# Fitting a helical minibinder to a glyoxalase-family protein

This site poses a mixed chemical problem. Its strands display aromatic and aliphatic side chains, which favor burial, beside polar groups that need partners if a binder displaces their water.

The target is a glyoxalase/fosfomycin resistance/dioxygenase domain-containing protein from Paenibacillaceae, possibly just one domain of it: MSEQQSKINSPISGGVPAVFVHVKDLKLSIQWYSHLLGLSATDTNPSTFYIFRLENGANIFLVQSNEVTPSPHVLFSLPTPNLEQALQFFEQNLIEIVKEDEETIHFKDPDGNIVMACNI

The starting binder has 89 residues: MSAKERVLEALEKADTPEEMEKVLGSVFYIEIRKQSGGKGDPSYDRRMAKLFARHVISTRPKKEMLEFLAGTLQDEDTAEQALAYLLSQ

The two are predicted to dock like this:
């Protein structure tokens, strides 16, 4: 049998155009996520939101919020071509690691949102 | 009135989610283009601004939308571009 036997008609596509990440300190989170993603820090000082355009066309919106209640579970994932290098990066930069295995590393952003690095 | 005040007034007078989305989406589009340095596909960025405007509308009362928008419009150049874009829609 082929790798896909049938496709059910649906008006929903399989993309994820945006994730909205609520943060308490937008300036700090912009710097933190810029560093995580290997981007230069912005010269601007936005006060309400900031958008990261990812290589796959998805977007991360950082949204200034008065309160943030992080989920105890992974909010979203980001690819890494090398988990060993990613682990070294997290350790060198004192990024809190929640757990890791052969294919993933779970870590926290400044608000306690859990993000997963994965080798896809 | 300043460009910022005119944009805020447009949001304050908006009575429907569609009207609020038009004002918010116009401002967010201009800010997204500014943050990206004008790179990327403007058509895609317009759609992202619309989606973000819907998120802002769905997560807070109108008073907080006005505060959020006022904070987004940090400088007069951004406000002038946002007003011009809004009026062109």
């Amino acid at each position: 049998m082929s790798e896909q036997q049938s496709k059910i008609n649906s008006p929903i596509s399989g993309g994820v155009p945006a994730v909205f990440v609520h943060v308490k300190d937008l300036k700090l989170s912009i710097q933190w996520y810029s560093h995580l993603l290997g981007l230069s820090a912005t010269d601007t000082n936005p006060s309400t939101f900031y958008i990261f355009r990812l290589e796959n066309g998805a977007n991360i919106f950082l949204v200034q919020s008065n309160e943030v209640t992080p989920s105890p579970h992974v909010l979203f994932s980001l690819p890494t071509p090398n988990l060993e290098q990613a682990l070294q990066f997290f350790e060198q930069n004192l990024i809190e690691i929640v757990k890791e295995d052969e294919e993933t590393i779970h870590f926290k952003d400044p608000d306690g949102n859990i993000v997963m690095a994965c080798n896809i | 009135m300043s460009a910022k005040e005119r944009v805020l007034e447009a949001l304050e007078k908006a009575d429907t989610p569609e009207e609020m989305e038009k004002v918010l989406g116009s401002v967010f589009y201009i800010e997204i283009r500014k943050q990206s340095g004008g790179k990327g596909d403007p058509s895609y960025d317009r759609r992202m601004a619309k989606l973000f405007a819907r998120h802002v509308i769905s997560t807070r009362p109108k008073k907080e939308m006005l505060e959020f928008l006022a904070g987004t419009l940090q400088d007069e150049d951004t406000a002038e571009q946002a007003l011009a874009y809004l009026l062109s829609q």

Every structure and outcome here comes from computer prediction, not experiment. All changes are to the binder, and each candidate is compared with the baseline, the best design so far.

## I32F and M48V

Problem: I32 packs against target F49, I51 and F61, and M48 against target N59 and F61. Would I32F with M48V hurt binding?

Solution: Yes, it's predicted to hurt. F32 touches target I51 and R53 but misses both aromatic rings, while V48 keeps only F61. Binder Y44 also loses its hydrogen bond to target N59. The hydrophobic patch seems less well covered.

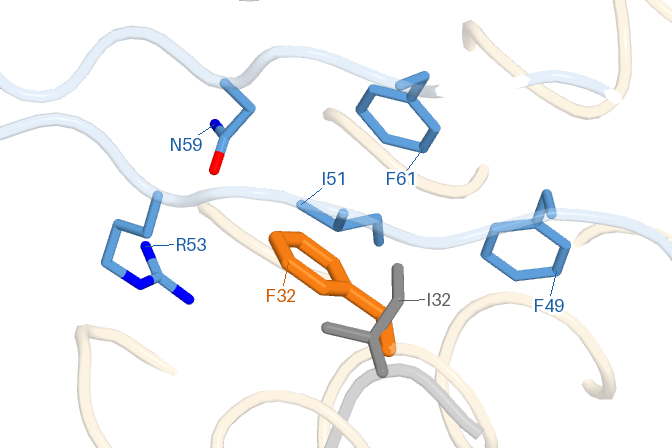
I32F near target F49, I51, R53, N59 and F61, with the old side chain gray, the new one orange and target residues blue. The close-ups each come from a single predicted structure, whose polar contacts are dashed; only those that persist from model to model count as bonds in the text.

## V7I and A84E

Problem: Neither V7 nor A84 steadily touches the target. Are V7I and A84E positive, negative or null for affinity?

Solution: Null, the prediction suggests. Both new residues also stay off the interface, which probably explains it. The baseline stands.

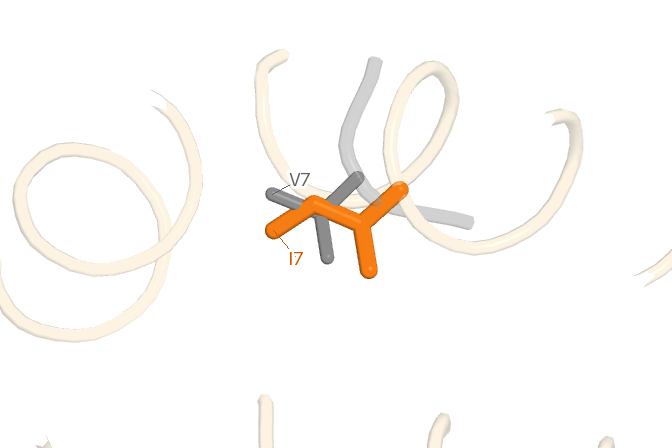
V7I, with no target residue close enough to draw.

## Q35G and R60L

Problem: Q35 hydrogen-bonds to the backbone of target F49 and I51 and rests against Y50. R60 grazes target H22 and V63. Would Q35G with R60L strengthen binding?

Solution: No, predicted binding weakens sharply, and no reliable pose emerges. Glycine cannot replace the amide's hydrogen bonds and may loosen the helix, though R60L could contribute too.

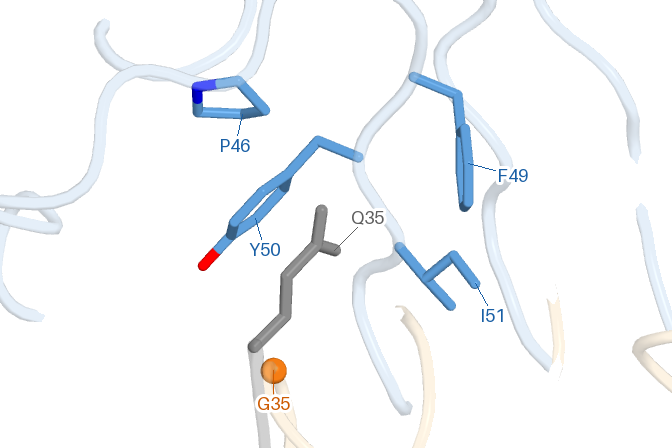
Q35G near target P46, F49, Y50 and I51.

## F28P and R60F

Problem: F28 lies against target F49, and R60 brushes target H22 and V63. After F28P and R60F, does binding go down?

Solution: Yes, predicted binding drops steeply, leaving the pose uncertain. Proline removes an aromatic contact and tends to disrupt helices, but its effect cannot be separated from that of R60F.

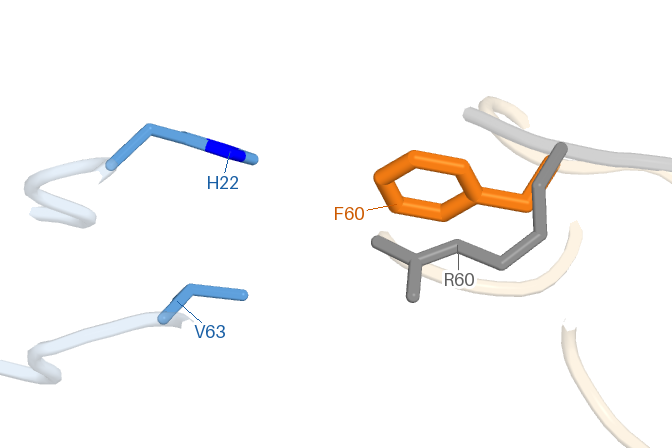
R60F overlaid on the baseline's pose, near target H22 and V63.

## R33W and K50R

Problem: R33 and K50 have no steady target partners. Do R33W and K50R compromise binding?

Solution: No, they're a predicted improvement, and both enter the baseline. Neither new side chain steadily touches the target, so the contacts don't explain the gain.

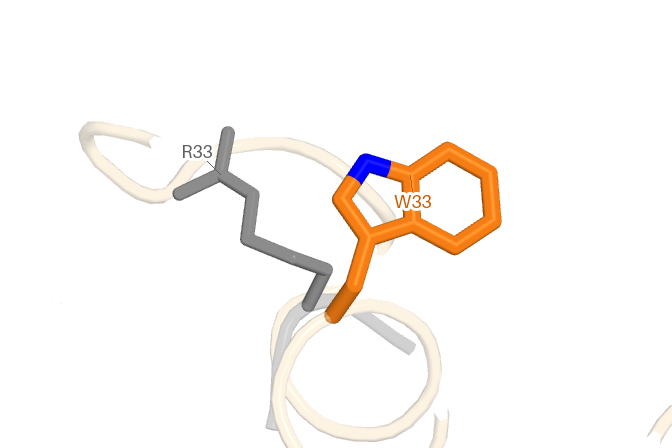
R33W, with no target residue within drawing range.

## L51I, R60L and T72S

Problem: L51 packs against target F20, R60 skims target H22 and V63, and T72 hydrogen-bonds to target T48. Would L51I, R60L and T72S hurt binding?

Solution: Yes, they're predicted to hurt badly, with no dependable pose. Serine keeps a hydroxyl, but isoleucine's branching may fit the helix poorly, and the loop loses its arginine. Any of the three could be responsible.

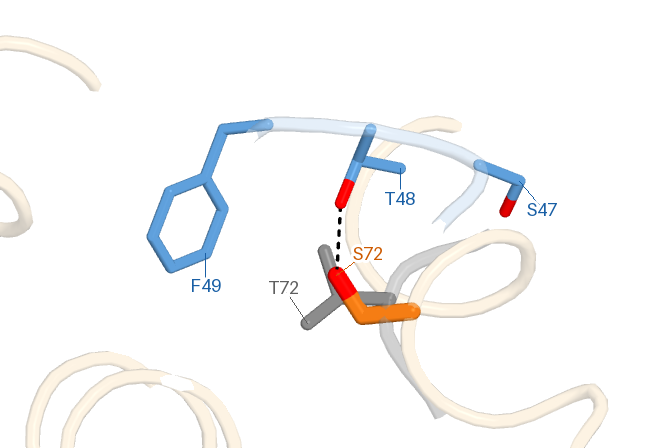
T72S near target S47, T48 and F49.

## G40W, R60I and T72V

Problem: G40 grazes target R53, R60 grazes target H22 and V63, and T72 bonds to target T48. How do G40W, R60I and T72V rate for affinity?

Solution: Negative, by prediction. W40 and I60 find no steady partners. V72 trades the hydrogen bond for packing against target F49. Binder F68 gains a backbone hydrogen bond to target T48, while binder Q74 loses its bond to target N45. The new contacts apparently fail to offset the losses.

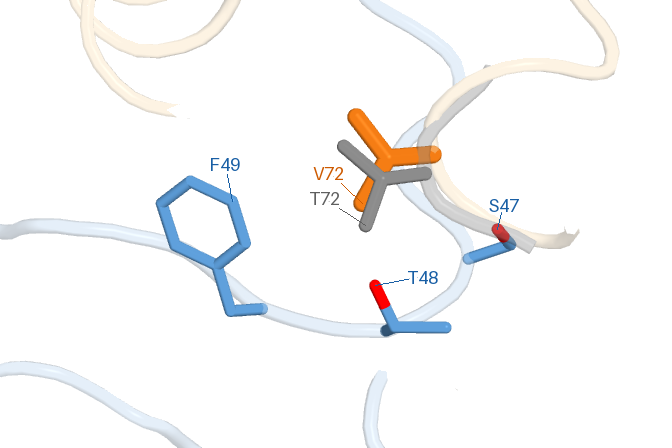
T72V beside target S47, T48 and F49.

## F28L, L51V and Q74V

Problem: F28 meets target F49, and L51 meets target F20. Q74 bonds to target N45's backbone and touches P46. Would F28L, L51V and Q74V strengthen binding?

Solution: No, modelled binding is far weaker, and the placement is unreliable. Shrinking two hydrophobic side chains while removing a hydrogen-bonding amide plausibly loosens several footholds at once.

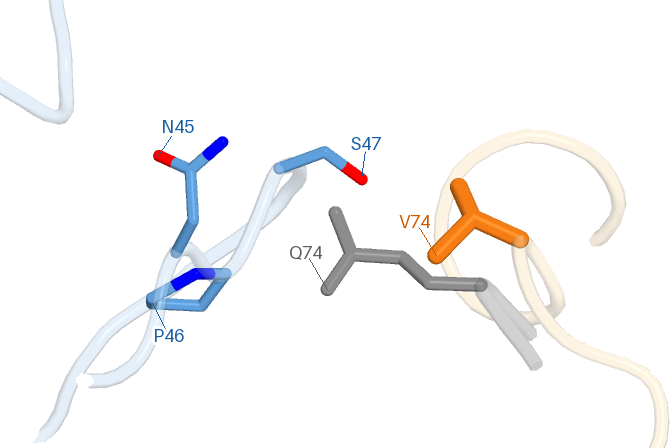
Q74V near target N45, P46 and S47.

## F52H and F68Y

Problem: F52 contacts target F20, F49, F61 and V63, while F68 contacts target T48, F49 and V63. Does binding fall after F52H and F68Y?

Solution: Yes, it's predicted to fall a long way, without a trustworthy pose. Both changes bring polar atoms to a greasy surface, where burying them is probably costly.

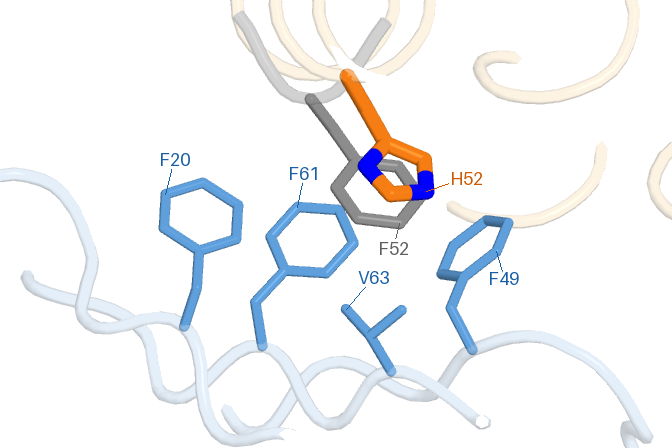
F52H among target F20, F49, F61 and V63.

## F28M and D45T

Problem: F28 packs against target F49, and D45 forms a salt bridge with target R53. Do F28M and D45T compromise binding?

Solution: Yes, severely in the prediction. M28 still touches target F49 and T45 hydrogen-bonds to target R53, but binder Q74 loses its bond to target N45. Keeping the same partners may not make up for losing a ring and a charge pair.

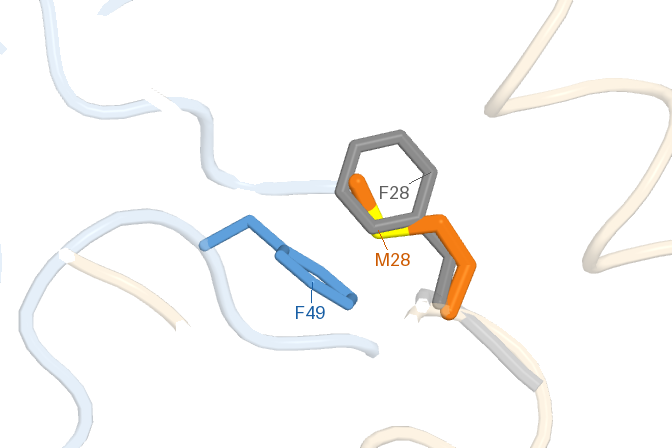
F28M beside target F49.

## F28M, Y44V and D45G

Problem: F28 touches target F49, Y44 hydrogen-bonds to target N59 and the G57 backbone, and D45 pairs with target R53. Would F28M, Y44V and D45G hurt binding?

Solution: Yes, a large loss is predicted, with no settled pose. The ring at 28 and the salt bridge are again missing, a possible shared cause, and glycine may weaken the helix.

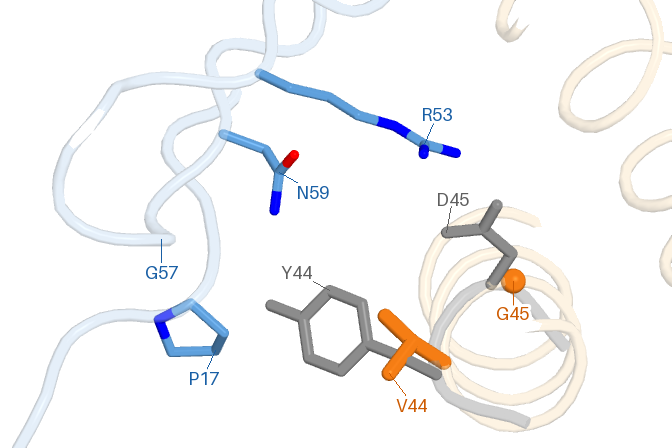
Y44V and D45G near target P17, R53, G57 and N59.

## I32M and Y44E

Problem: I32 packs against target F49, I51 and F61, and Y44 bonds to target G57 and N59. Are I32M and Y44E positive, negative or null for affinity?

Solution: Strongly positive, by prediction, and both join the baseline. M32 packs against target F49 and I51 and adds a backbone hydrogen bond to R53. E44 has no steady partner. Binder M48 gains target I51 and binder L51 gains target P17, although binder H55 loses its bond to target H22. Flexible methionine may let the helices settle more snugly, but either change could drive the gain.

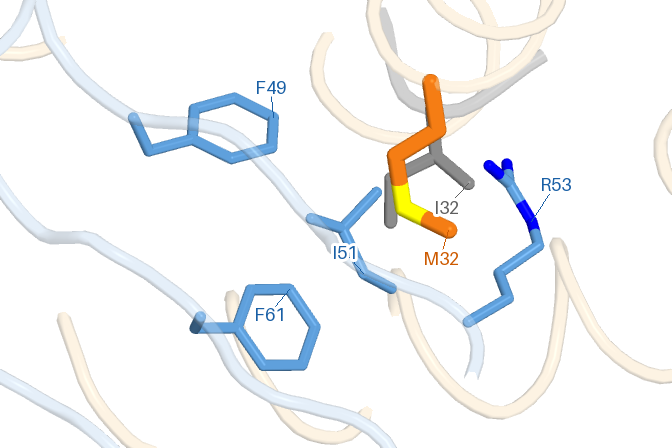
I32M near target F49, I51, R53 and F61.

## M48N and G71Y

Problem: M48 lies across target I51, N59 and F61, and G71's backbone bonds to target S47. Would M48N with G71Y strengthen binding?

Solution: No, it's expected to weaken. Y71 keeps the backbone bond. N48 touches target I51 and hydrogen-bonds to N59 but gives up F61. Binder M32, L51 and F68 lose contact with target R53, F20 and F49, respectively. As with valine, a shorter residue at 48 may underfill the space.

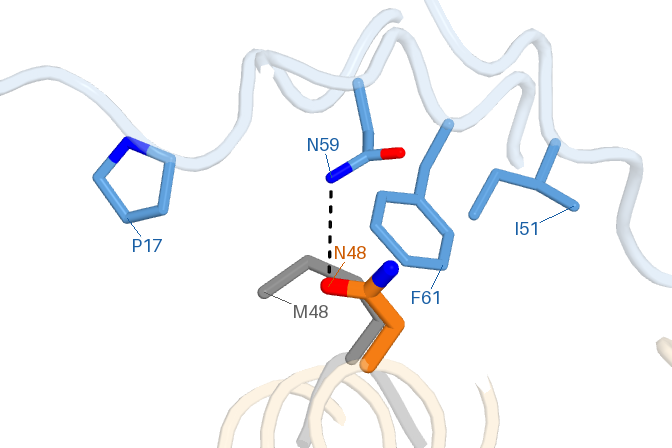
M48N near target P17, I51, N59 and F61.

## F28E and M32D

Problem: F28 and M32 both touch target F49, and M32 also packs against target I51 and bonds to R53 through the backbone. Does binding go down after F28E and M32D?

Solution: Yes, predicted binding plunges, and no convincing pose remains. Two carboxylates probably pay heavily to shed water against hydrophobic side chains.

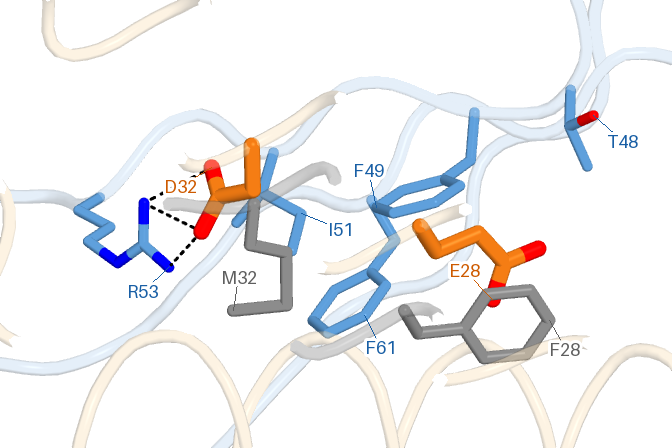
M32D and F28E near target T48, F49, I51, R53 and F61.

## V27A, F52L and M65Q

Problem: V27 and M65 lack steady target contacts, while F52 touches target F20, F49, F61 and V63. Do V27A, F52L and M65Q compromise binding?

Solution: No, predicted binding improves, and all three enter the baseline. A27 and Q65 stay off the interface, and L52 keeps all three target rings while releasing V63. Binder H55 regains its bond to target H22, and binder R60 bonds to target Q64's backbone. A smaller, still nonpolar residue may let these neighbors approach, though no change is tested alone.

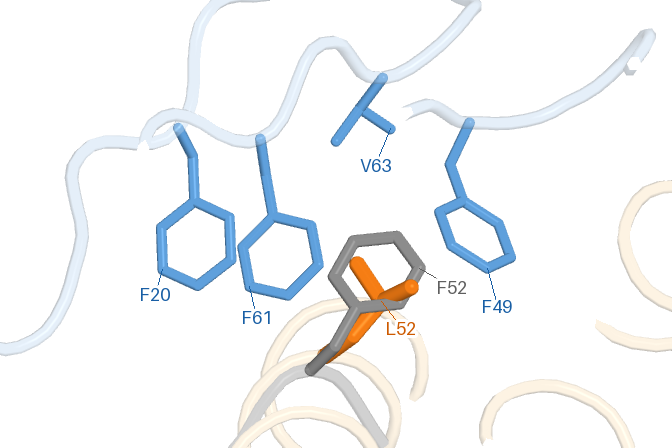
F52L among target F20, F49, F61 and V63.

## E31K and Q35M

Problem: E31 packs against target F49. Q35 touches target Y50 and bonds to the F49 and I51 backbone. Would E31K with Q35M hurt binding?

Solution: Yes, it's predicted to hurt. K31 still touches target F49, and M35 packs against target F49 and Y50, but methionine cannot make the amide's hydrogen bonds. Binder M32 and G71 also lose their backbone bonds to target R53 and S47. Extra packing seems a poor substitute.

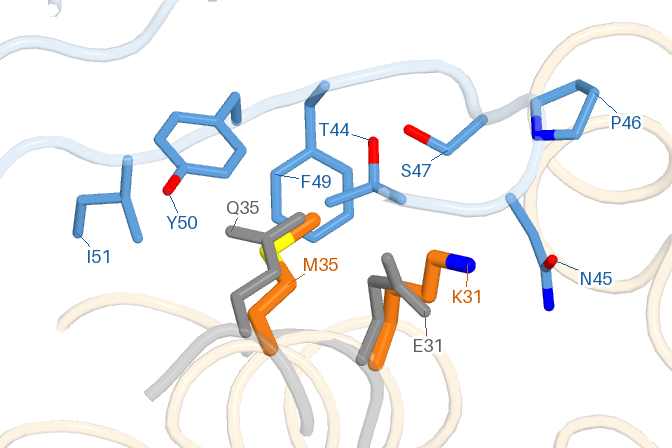
Q35M and E31K near target T44, N45, P46, S47, F49, Y50 and I51.

## What this target wants

The best design carries V27A, I32M, R33W, Y44E, K50R, F52L and M65Q. Its modelled interface is confident, and its predicted binding is far better than the starting binder's.

Its sequence is: MSAKERVLEALEKADTPEEMEKVLGSAFYIEMWKQSGGKGDPSEDRRMARLLARHVISTRPKKEQLEFLAGTLQDEDTAEQALAYLLSQ

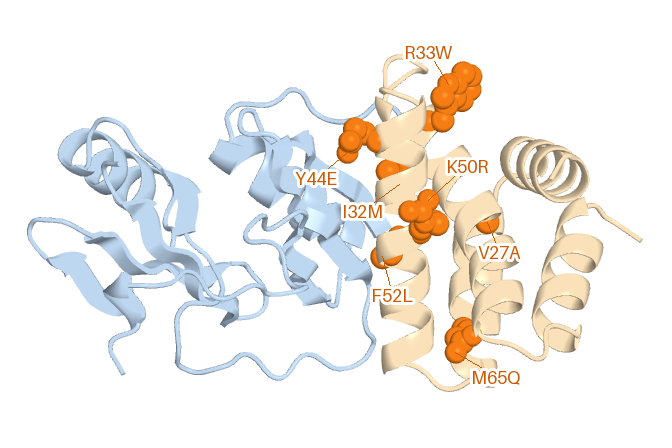
The final complex, with the target pale blue, the binder pale orange and side chains that differ from the start as orange spheres.

The predictions favor nonpolar coverage of target F20, F49, I51 and F61, supplied by binder F28, M32, M48, L51, L52 and F68. Position 28 appears to prefer its phenylalanine, 32 and 48 suit flexible methionine, and leucine suffices at 52.

Around that patch, they favor binder Q35's amide against the target strand's backbone, D45's charge against target R53, and T72's hydroxyl against target T48. Binder H55, R60 and G71 add hydrogen bonds to target H22, Q64 and S47. The tyrosine at binder position 44 appears dispensable.

Because the changes come in groups, individual preferences remain inferences. Still, the predictions argue against polar or charged replacements in the hydrophobic center, shortening M48, removing the salt bridge, and swapping Q35 or R60 for nonpolar residues.